Researcher: The target is a Bet v I/Major latex protein domain-containing protein from Linum, possibly one domain of it: MAQLQKLETKAPMKSPEKIAAFFRDSFTTLPRLLPDIFKTAEIVGGGHKAGPGSVMLFQYSLPGSPLMSMKVKWEEEAMDTEEEEEEEGKKSFTLTAIEGEVLEMYKGYSLKIEMDSNAGQSLWIIQYELANPNAPPLHAYIQVCNQLAKAFDKYC

The starting design is a 67-residue minibinder: SEKKEKLLAELAALSKELSKFPDYEADKETRDDFLKNYLPGMILAQAEAELSIHKGFFKMFEREANQ

The two are predicted to dock like this:
Amino acid sequence: MAQLQKLETKAPMKSPEKIAAFFRDSFTTLPRLLPDIFKTAEIVGGGHKAGPGSVMLFQYSLPGSPLMSMKVKWEEEAMDTEEEEEEEGKKSFTLTAIEGEVLEMYKGYSLKIEMDSNAGQSLWIIQYELANPNAPPLHAYIQVCNQLAKAFDKYC
Amino acid sequence: SEKKEKLLAELAALSKELSKFPDYEADKETRDDFLKNYLPGMILAQAEAELSIHKGFFKMFEREANQ
Repeated sequence: MAQLQKLETKAPMKSPEKIAAFFRDSFTTLPRLLPDIFKTAEIVGGGHKAGPGSVMLFQYSLPGSPLMSMKVKWEEEAMDTEEEEEEEGKKSFTLTAIEGEVLEMYKGYSLKIEMDSNAGQSLWIIQYELANPNAPPLHAYIQVCNQLAKAFDKYC
Repeated sequence: SEKKEKLLAELAALSKELSKFPDYEADKETRDDFLKNYLPGMILAQAEAELSIHKGFFKMFEREANQ
């Protein structure tokens, strides 16, 4: 049985509902927003807007580490999510890694972001499957999530 | 090994110094989980990489604190 792992972080935010709008409308500005980490950001196939089904490519460096790249897919709606709840101010979306150095170390890698406007917070959940049972955790990526959340709250 | 134990102690200490920056971790639970459940089991190469990354974040947050 594959061992699915999860790391998560909770970020207080004034406008958590705007996170999806940032990825939709402004993903390519990540290098300006967090230049210490993101070096390039683009939507595969061109254009400036993303959404479910889009593939996004970025080059990044975890501080103190070499440059890497990741290609992620914005997951399309699943059939079993028909009762998406909007009256509570909760929405979520998932970005799944489909290429990148991260997949050489970890089998499967996805980020789910839950935007909770009523609670004034977002929950960032990295799910991954260890390729080696002794592989260390992806805490640096959790810290990138914290930096993204803070940047989004400040500029959105 | 003795080298690994020294690196892990340094990493734990730096993680605690980083948590003094308000923007380092969104919640305490993530930091406690890292120190309790992940740090003791690291192999040497991963401890070296994590320490380098922690130092990088420390420098980044120092810059932000001075703005």

How does it sit?

Modeller: All structures and binding effects here are computed predictions, not laboratory measurements. The binder's third helix lays Ile53 against target Leu62 and Ala140, Phe57 against Pro63 and Gln143, and Met60 against Asp36, Ile37 and Gln147. From its second helix, Phe34 and Tyr38 cover target Pro137 and His139. Salt bridges join binder Asp23 to target Lys150 and binder Arg63 to target Asp36.

Researcher: What happens with binder aspartate 27 to threonine, threonine 30 to histidine and phenylalanine 57 to serine?

Modeller: Predicted binding is greatly reduced, and the mutant cannot be placed reliably. Serine lacks Phe57's ring, and histidine may disrupt Thr30's hydrogen bond to the target's Glu8 backbone. Asp27 only grazes the target, but no substitution can be singled out.

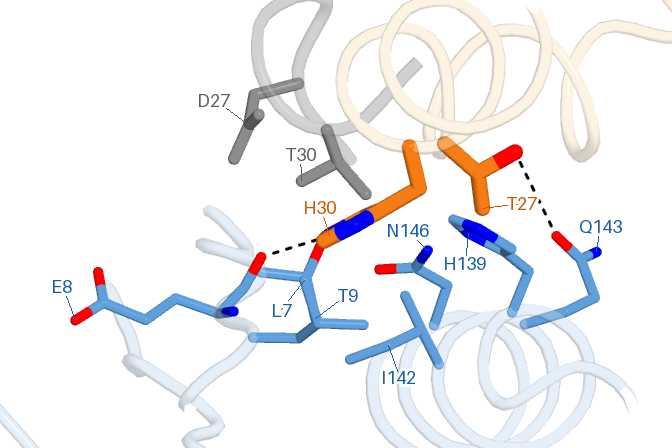
Threonine 30 to histidine and aspartate 27 to threonine, old side chains gray and new ones orange, with target Glu8, Thr9 and His139 in blue. The close-ups each come from a single predicted structure, whose polar contacts are dashed; the text counts only contacts that most of the models share.

Researcher: And glutamate 50 to glutamine?

Modeller: Predicted binding is essentially unchanged. This third-helix residue goes from brushing target Pro137 to brushing Pro136, so its charge seems to matter little.

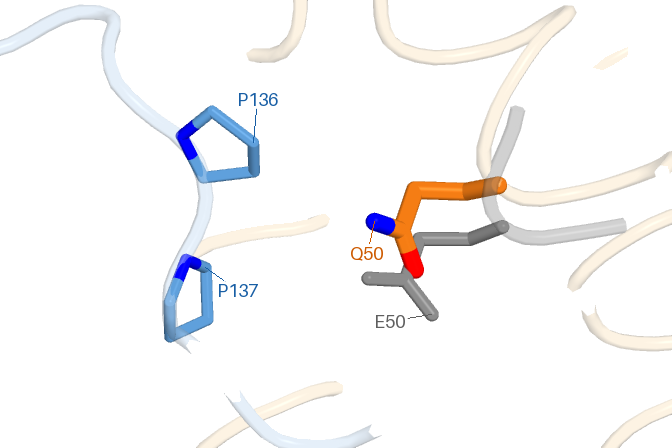
Glutamate 50 to glutamine, with target Pro136 and Pro137.

Researcher: What about aspartate 23 to glutamate?

Modeller: The mutant is expected to bind about equally well. This loop position loses its backbone hydrogen bond to target Gln147, but the longer acid still pairs with Lys150.

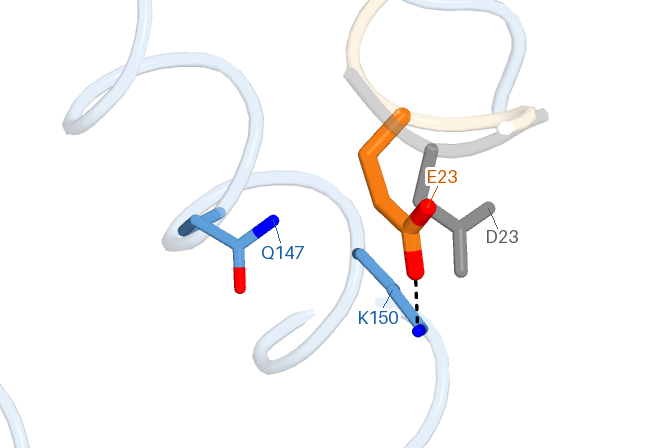
Aspartate 23 to glutamate, with target Gln147 and Lys150.

Researcher: How does glycine 56 to alanine fare?

Modeller: It is predicted to diminish binding sharply, leaving no dependable pose. Gly56, in the third helix, lightly touches target Pro63 and Gly64. That loop may pass too close to admit even a methyl group.

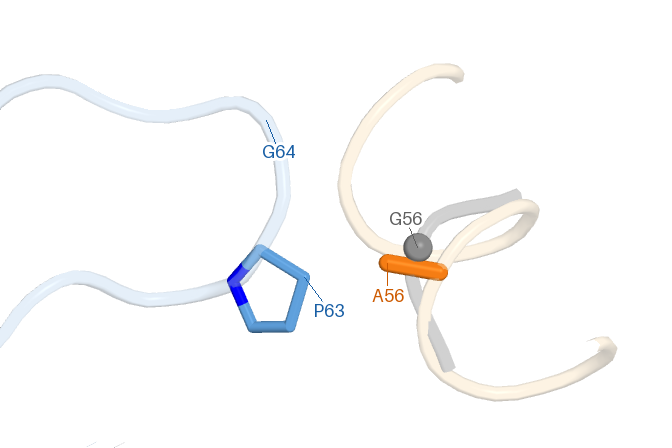
Glycine 56 to alanine, with target Pro63 and Gly64.

Researcher: And glutamate 25 to glutamine?

Modeller: Predicted binding stays about level. Glu25, in the second helix, has no lasting target contact, and the neutral amide only skims target Gln143 and Asn146.

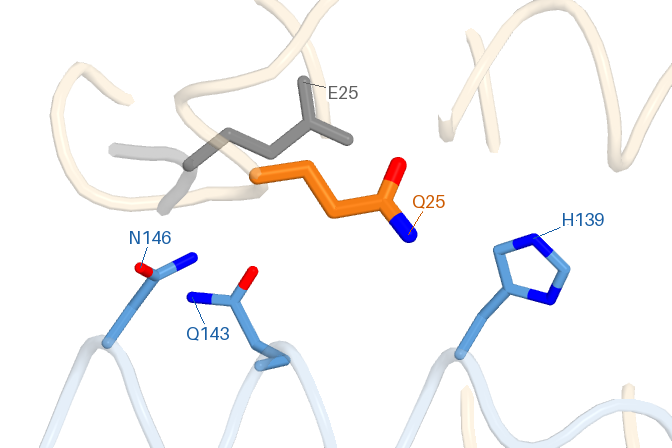
Glutamate 25 to glutamine, with target His139, Gln143 and Asn146.

Researcher: What of aspartate 23 to asparagine, alanine 26 to proline and isoleucine 53 to glutamate?

Modeller: This is expected to be a much weaker binder, with no trustworthy placement. Glutamate puts a charge where Ile53 meets the target's nonpolar Leu62 and Ala140, proline may distort the second helix, and asparagine cannot form the salt bridge to target Lys150. Any of these could contribute.

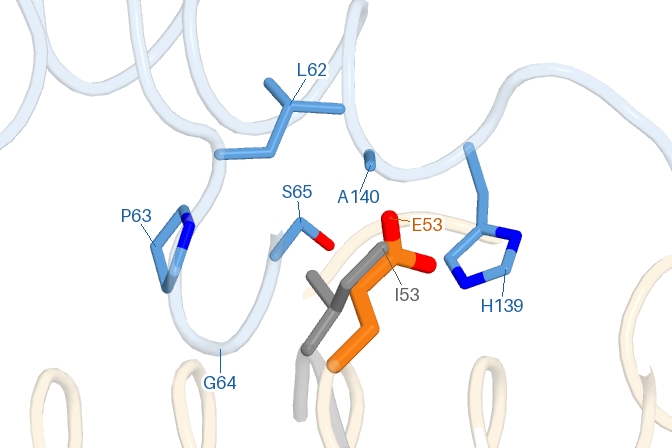
Isoleucine 53 to glutamate, with target Leu62, Pro63 and Ala140.

Researcher: And aspartate 27 to tyrosine?

Modeller: There is no real change in predicted binding. Aspartate scarcely reaches target Thr9, whereas tyrosine rests on Asn146, a new contact that brings no evident benefit.

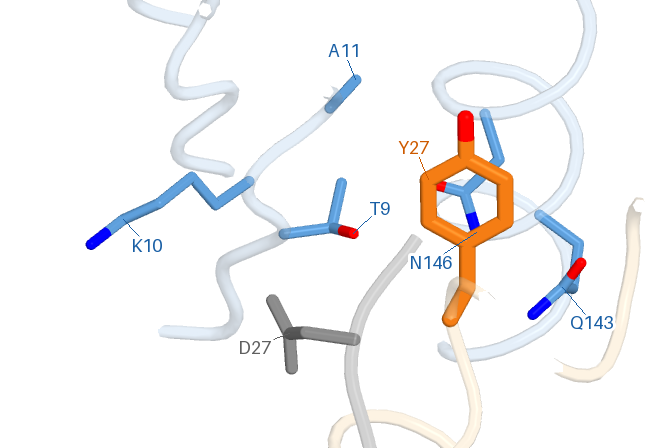
Aspartate 27 to tyrosine, with target Thr9 and Asn146.

Researcher: How about glycine 56 to isoleucine, phenylalanine 61 to leucine and arginine 63 to histidine?

Modeller: Predicted binding is severely reduced, and the pose becomes uncertain. Phe61's packing on target Gln147 and Arg63's salt bridge are both at risk. Since alanine alone is poorly tolerated at 56, the bulkier isoleucine may be explanation enough.

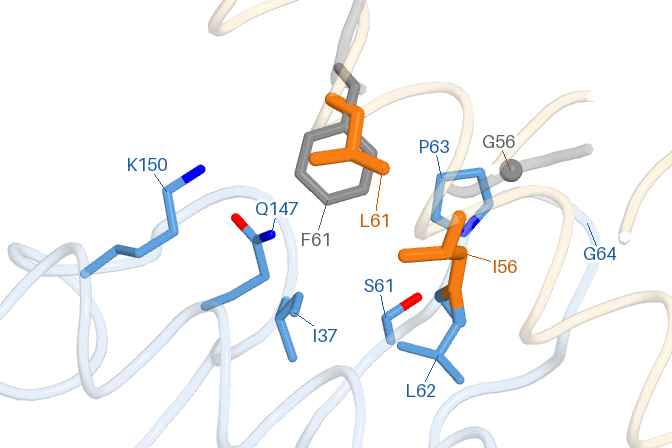
Glycine 56 to isoleucine and phenylalanine 61 to leucine, with target Pro63, Gly64 and Gln147.

Researcher: What does aspartate 23 to alanine do?

Modeller: It leaves predicted binding much the same. The backbone hydrogen bond to target Gln147 survives while the packing and salt bridge with Lys150 disappear, suggesting that this charge pair is dispensable.

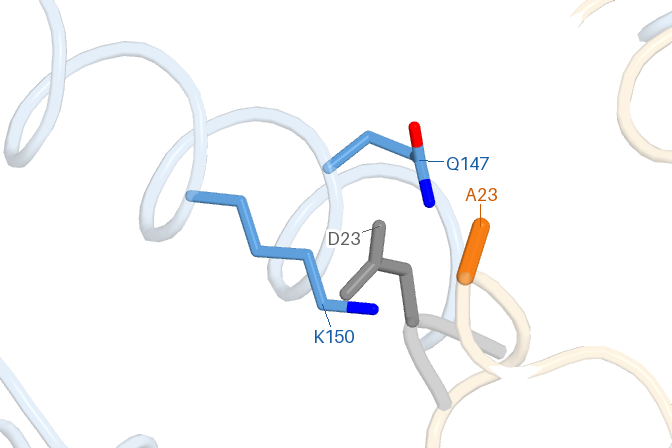
Aspartate 23 to alanine, with target Gln147 and Lys150.

Researcher: And methionine 60 to tyrosine?

Modeller: That mutant is expected to be a weaker binder. Tyrosine adds a hydrogen bond to target Gln147 but gives up the packing on Asp36 and Ile37. Flexible methionine probably fits that loop better than a rigid ring. Binder Ile53 also leaves target Ala140, but that happens in harmless mutants too.

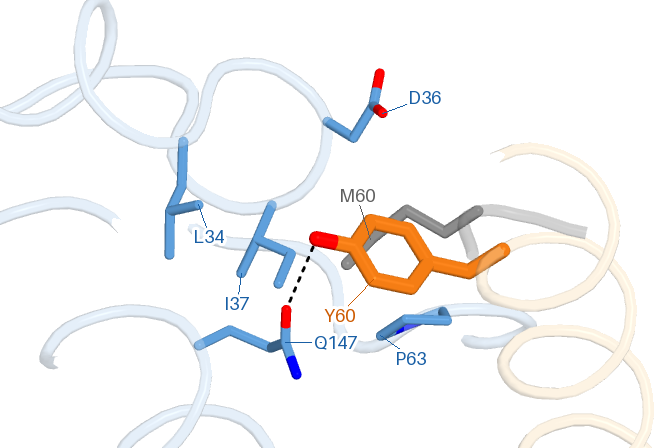
Methionine 60 to tyrosine, with target Asp36, Ile37 and Gln147.

Researcher: What about aspartate 23 to tryptophan, isoleucine 53 to leucine and glycine 56 to isoleucine?

Modeller: Together they are predicted to diminish binding greatly, and no reliable complex emerges. Crowding between position 56 and target Pro63 and Gly64 is again plausible, though the bulky tryptophan and reshaped residue 53 cannot be excluded.

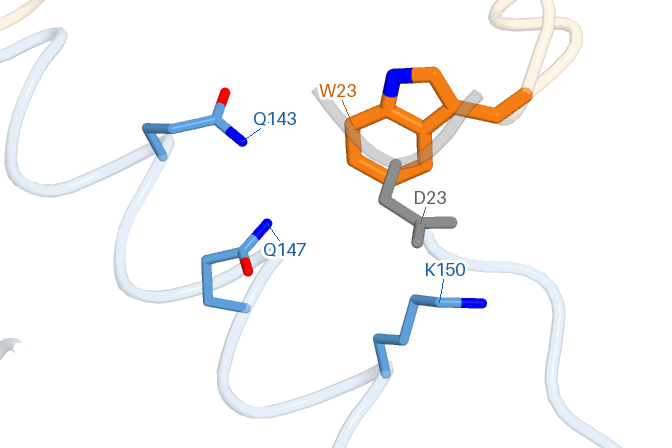
Aspartate 23 to tryptophan, overlaid on the parent sequence's pose, with target Gln143, Gln147 and Lys150.

Researcher: And glutamate 25 to serine?

Modeller: Predicted binding is roughly unchanged. Unlike glutamate, serine sits against target Asn146 and hydrogen-bonds to it, without apparent reward. The starting design remains the parent sequence.

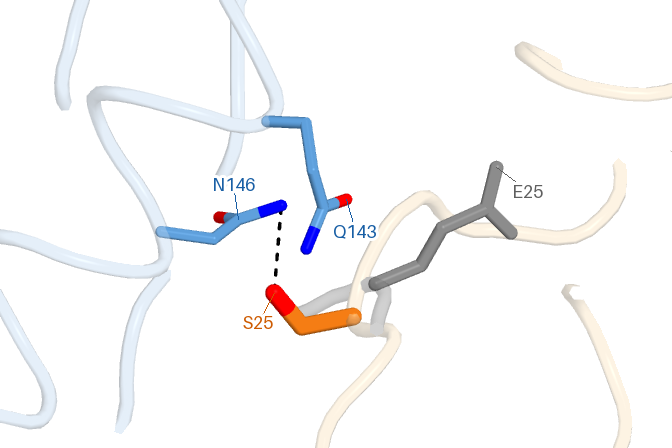
Glutamate 25 to serine, with target Gln143 and Asn146.

Researcher: How does glutamine 46 to asparagine fare?

Modeller: Predicted binding is improved. This third-helix residue still lies against target Pro136, and the shorter amide now hydrogen-bonds to the Asn134 backbone, so its reach seems to suit that loop. Binder Asp33 also gains a hydrogen bond to target His139. This mutant becomes the parent sequence.

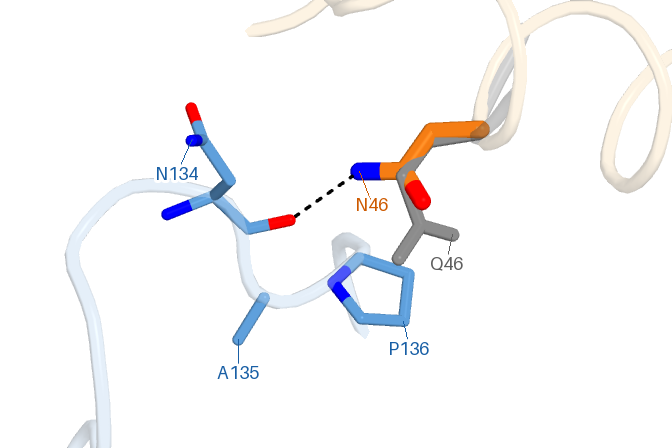
Glutamine 46 to asparagine, with target Asn134, Ala135 and Pro136.

Researcher: What of phenylalanine 34 to leucine, isoleucine 43 to serine and glutamate 50 to glutamine?

Modeller: The combination is predicted to boost binding. Leucine keeps the packing on target Pro137 and His139, loop residue 43 loses its contact with target Asn134, and residue 50 still only grazes Pro137. Binder Ile53 also comes away from target Leu62. These contacts do not explain the gain, and no single substitution can take credit. All three join the parent sequence.

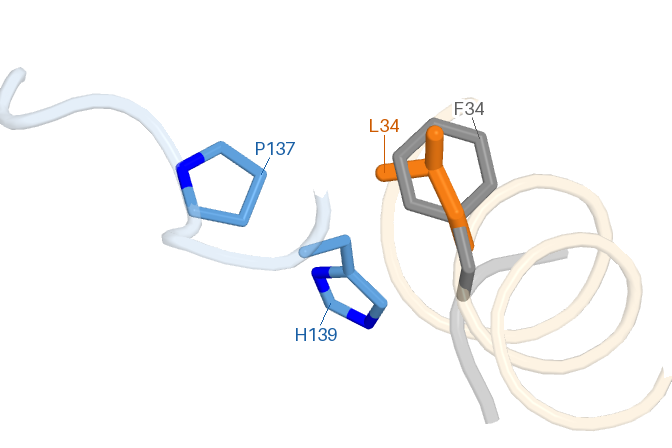
Phenylalanine 34 to leucine, with target Pro137 and His139.

Researcher: And arginine 31 to tyrosine?

Modeller: This is expected to be a stronger binder. Either side chain at this second-helix position only brushes target Gln143, so the effect may be indirect. Binder Asp27 takes over the salt bridge to target Lys150 from Asp23, gains a backbone hydrogen bond to target Gln143, and trades its hydrogen bond to Asn146 for packing. Perhaps removing the nearby positive charge frees Asp27. Tyr31 is carried forward.

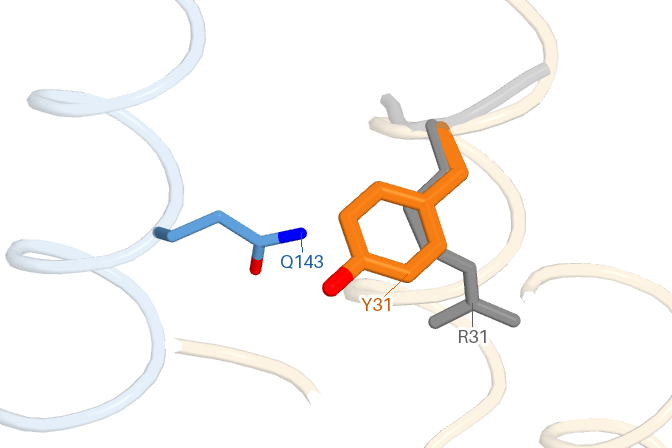
Arginine 31 to tyrosine, with target Gln143.

Researcher: What about tyrosine 38 to aspartate?

Modeller: Predicted binding is reduced. Aspartate still meets target Pro137 and His139 but loses Leu7, which tyrosine reaches in the parent sequence. A short, charged side chain probably suits this largely nonpolar patch poorly, and Tyr38 stays.

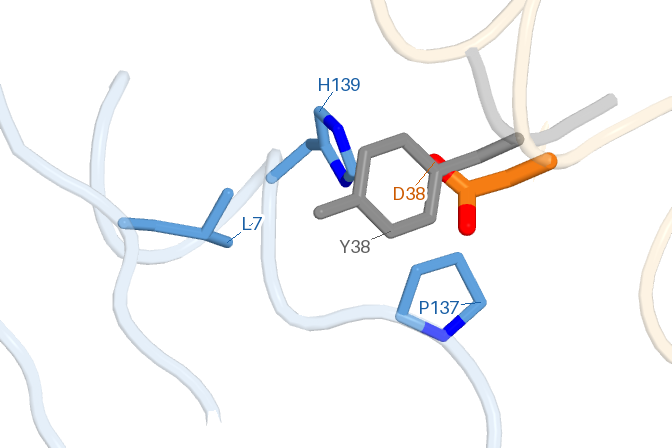
Tyrosine 38 to aspartate, with target Leu7, Pro137 and His139.

Researcher: Which design comes out best overall?

Modeller: The one combining arginine 31 to tyrosine, phenylalanine 34 to leucine, isoleucine 43 to serine, glutamine 46 to asparagine and glutamate 50 to glutamine. It is expected to be a far stronger binder than the start, with a confidently modelled interface. Its sequence is: SEKKEKLLAELAALSKELSKFPDYEADKETYDDLLKNYLPGMSLANAEAQLSIHKGFFKMFEREANQ

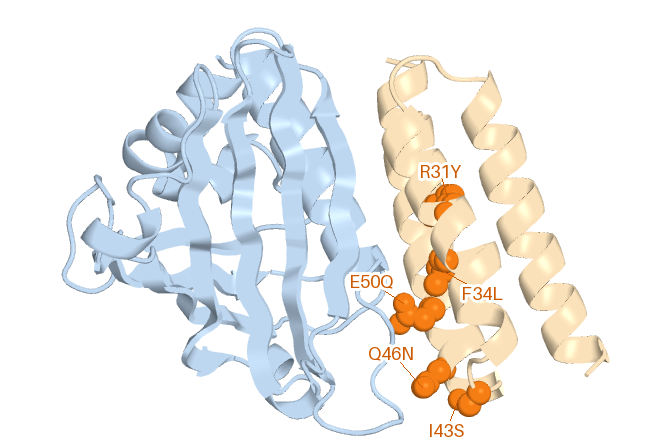
The whole final complex, target pale blue and binder pale orange, with side chains that differ from the start as orange spheres.

Researcher: What does this target want from a binder?

Modeller: The predictions favor nonpolar and aromatic packing along the target surface from Pro137 to Gln147 and on the neighbouring loops. Binder Leu34 covers target His139, and Tyr38 spans Leu7, Pro137 and His139. Binder Phe57 lies on target Pro63, Ala140, Gln143 and Val144, Phe61 on Gln143 and Gln147, and flexible Met60 on Asp36 and Ile37. Of these, only Tyr38 and Met60 are supported by single substitutions.

Around that core, they favor well-placed polar groups: a short amide at binder position 46 for the target's Asn134 backbone, Asp33 for target His139, and Asp27 and Arg63 for the opposite charges of target Lys150 and Asp36. Tyrosine is preferred over arginine at 31, while 23 and 25 tolerate several side chains. The predictions argue for keeping glycine at 56 and avoiding tyrosine at 60 or aspartate at 38. Less certainly, since the evidence comes from combined substitutions, they disfavor a charge at 53 or a small polar residue at 57.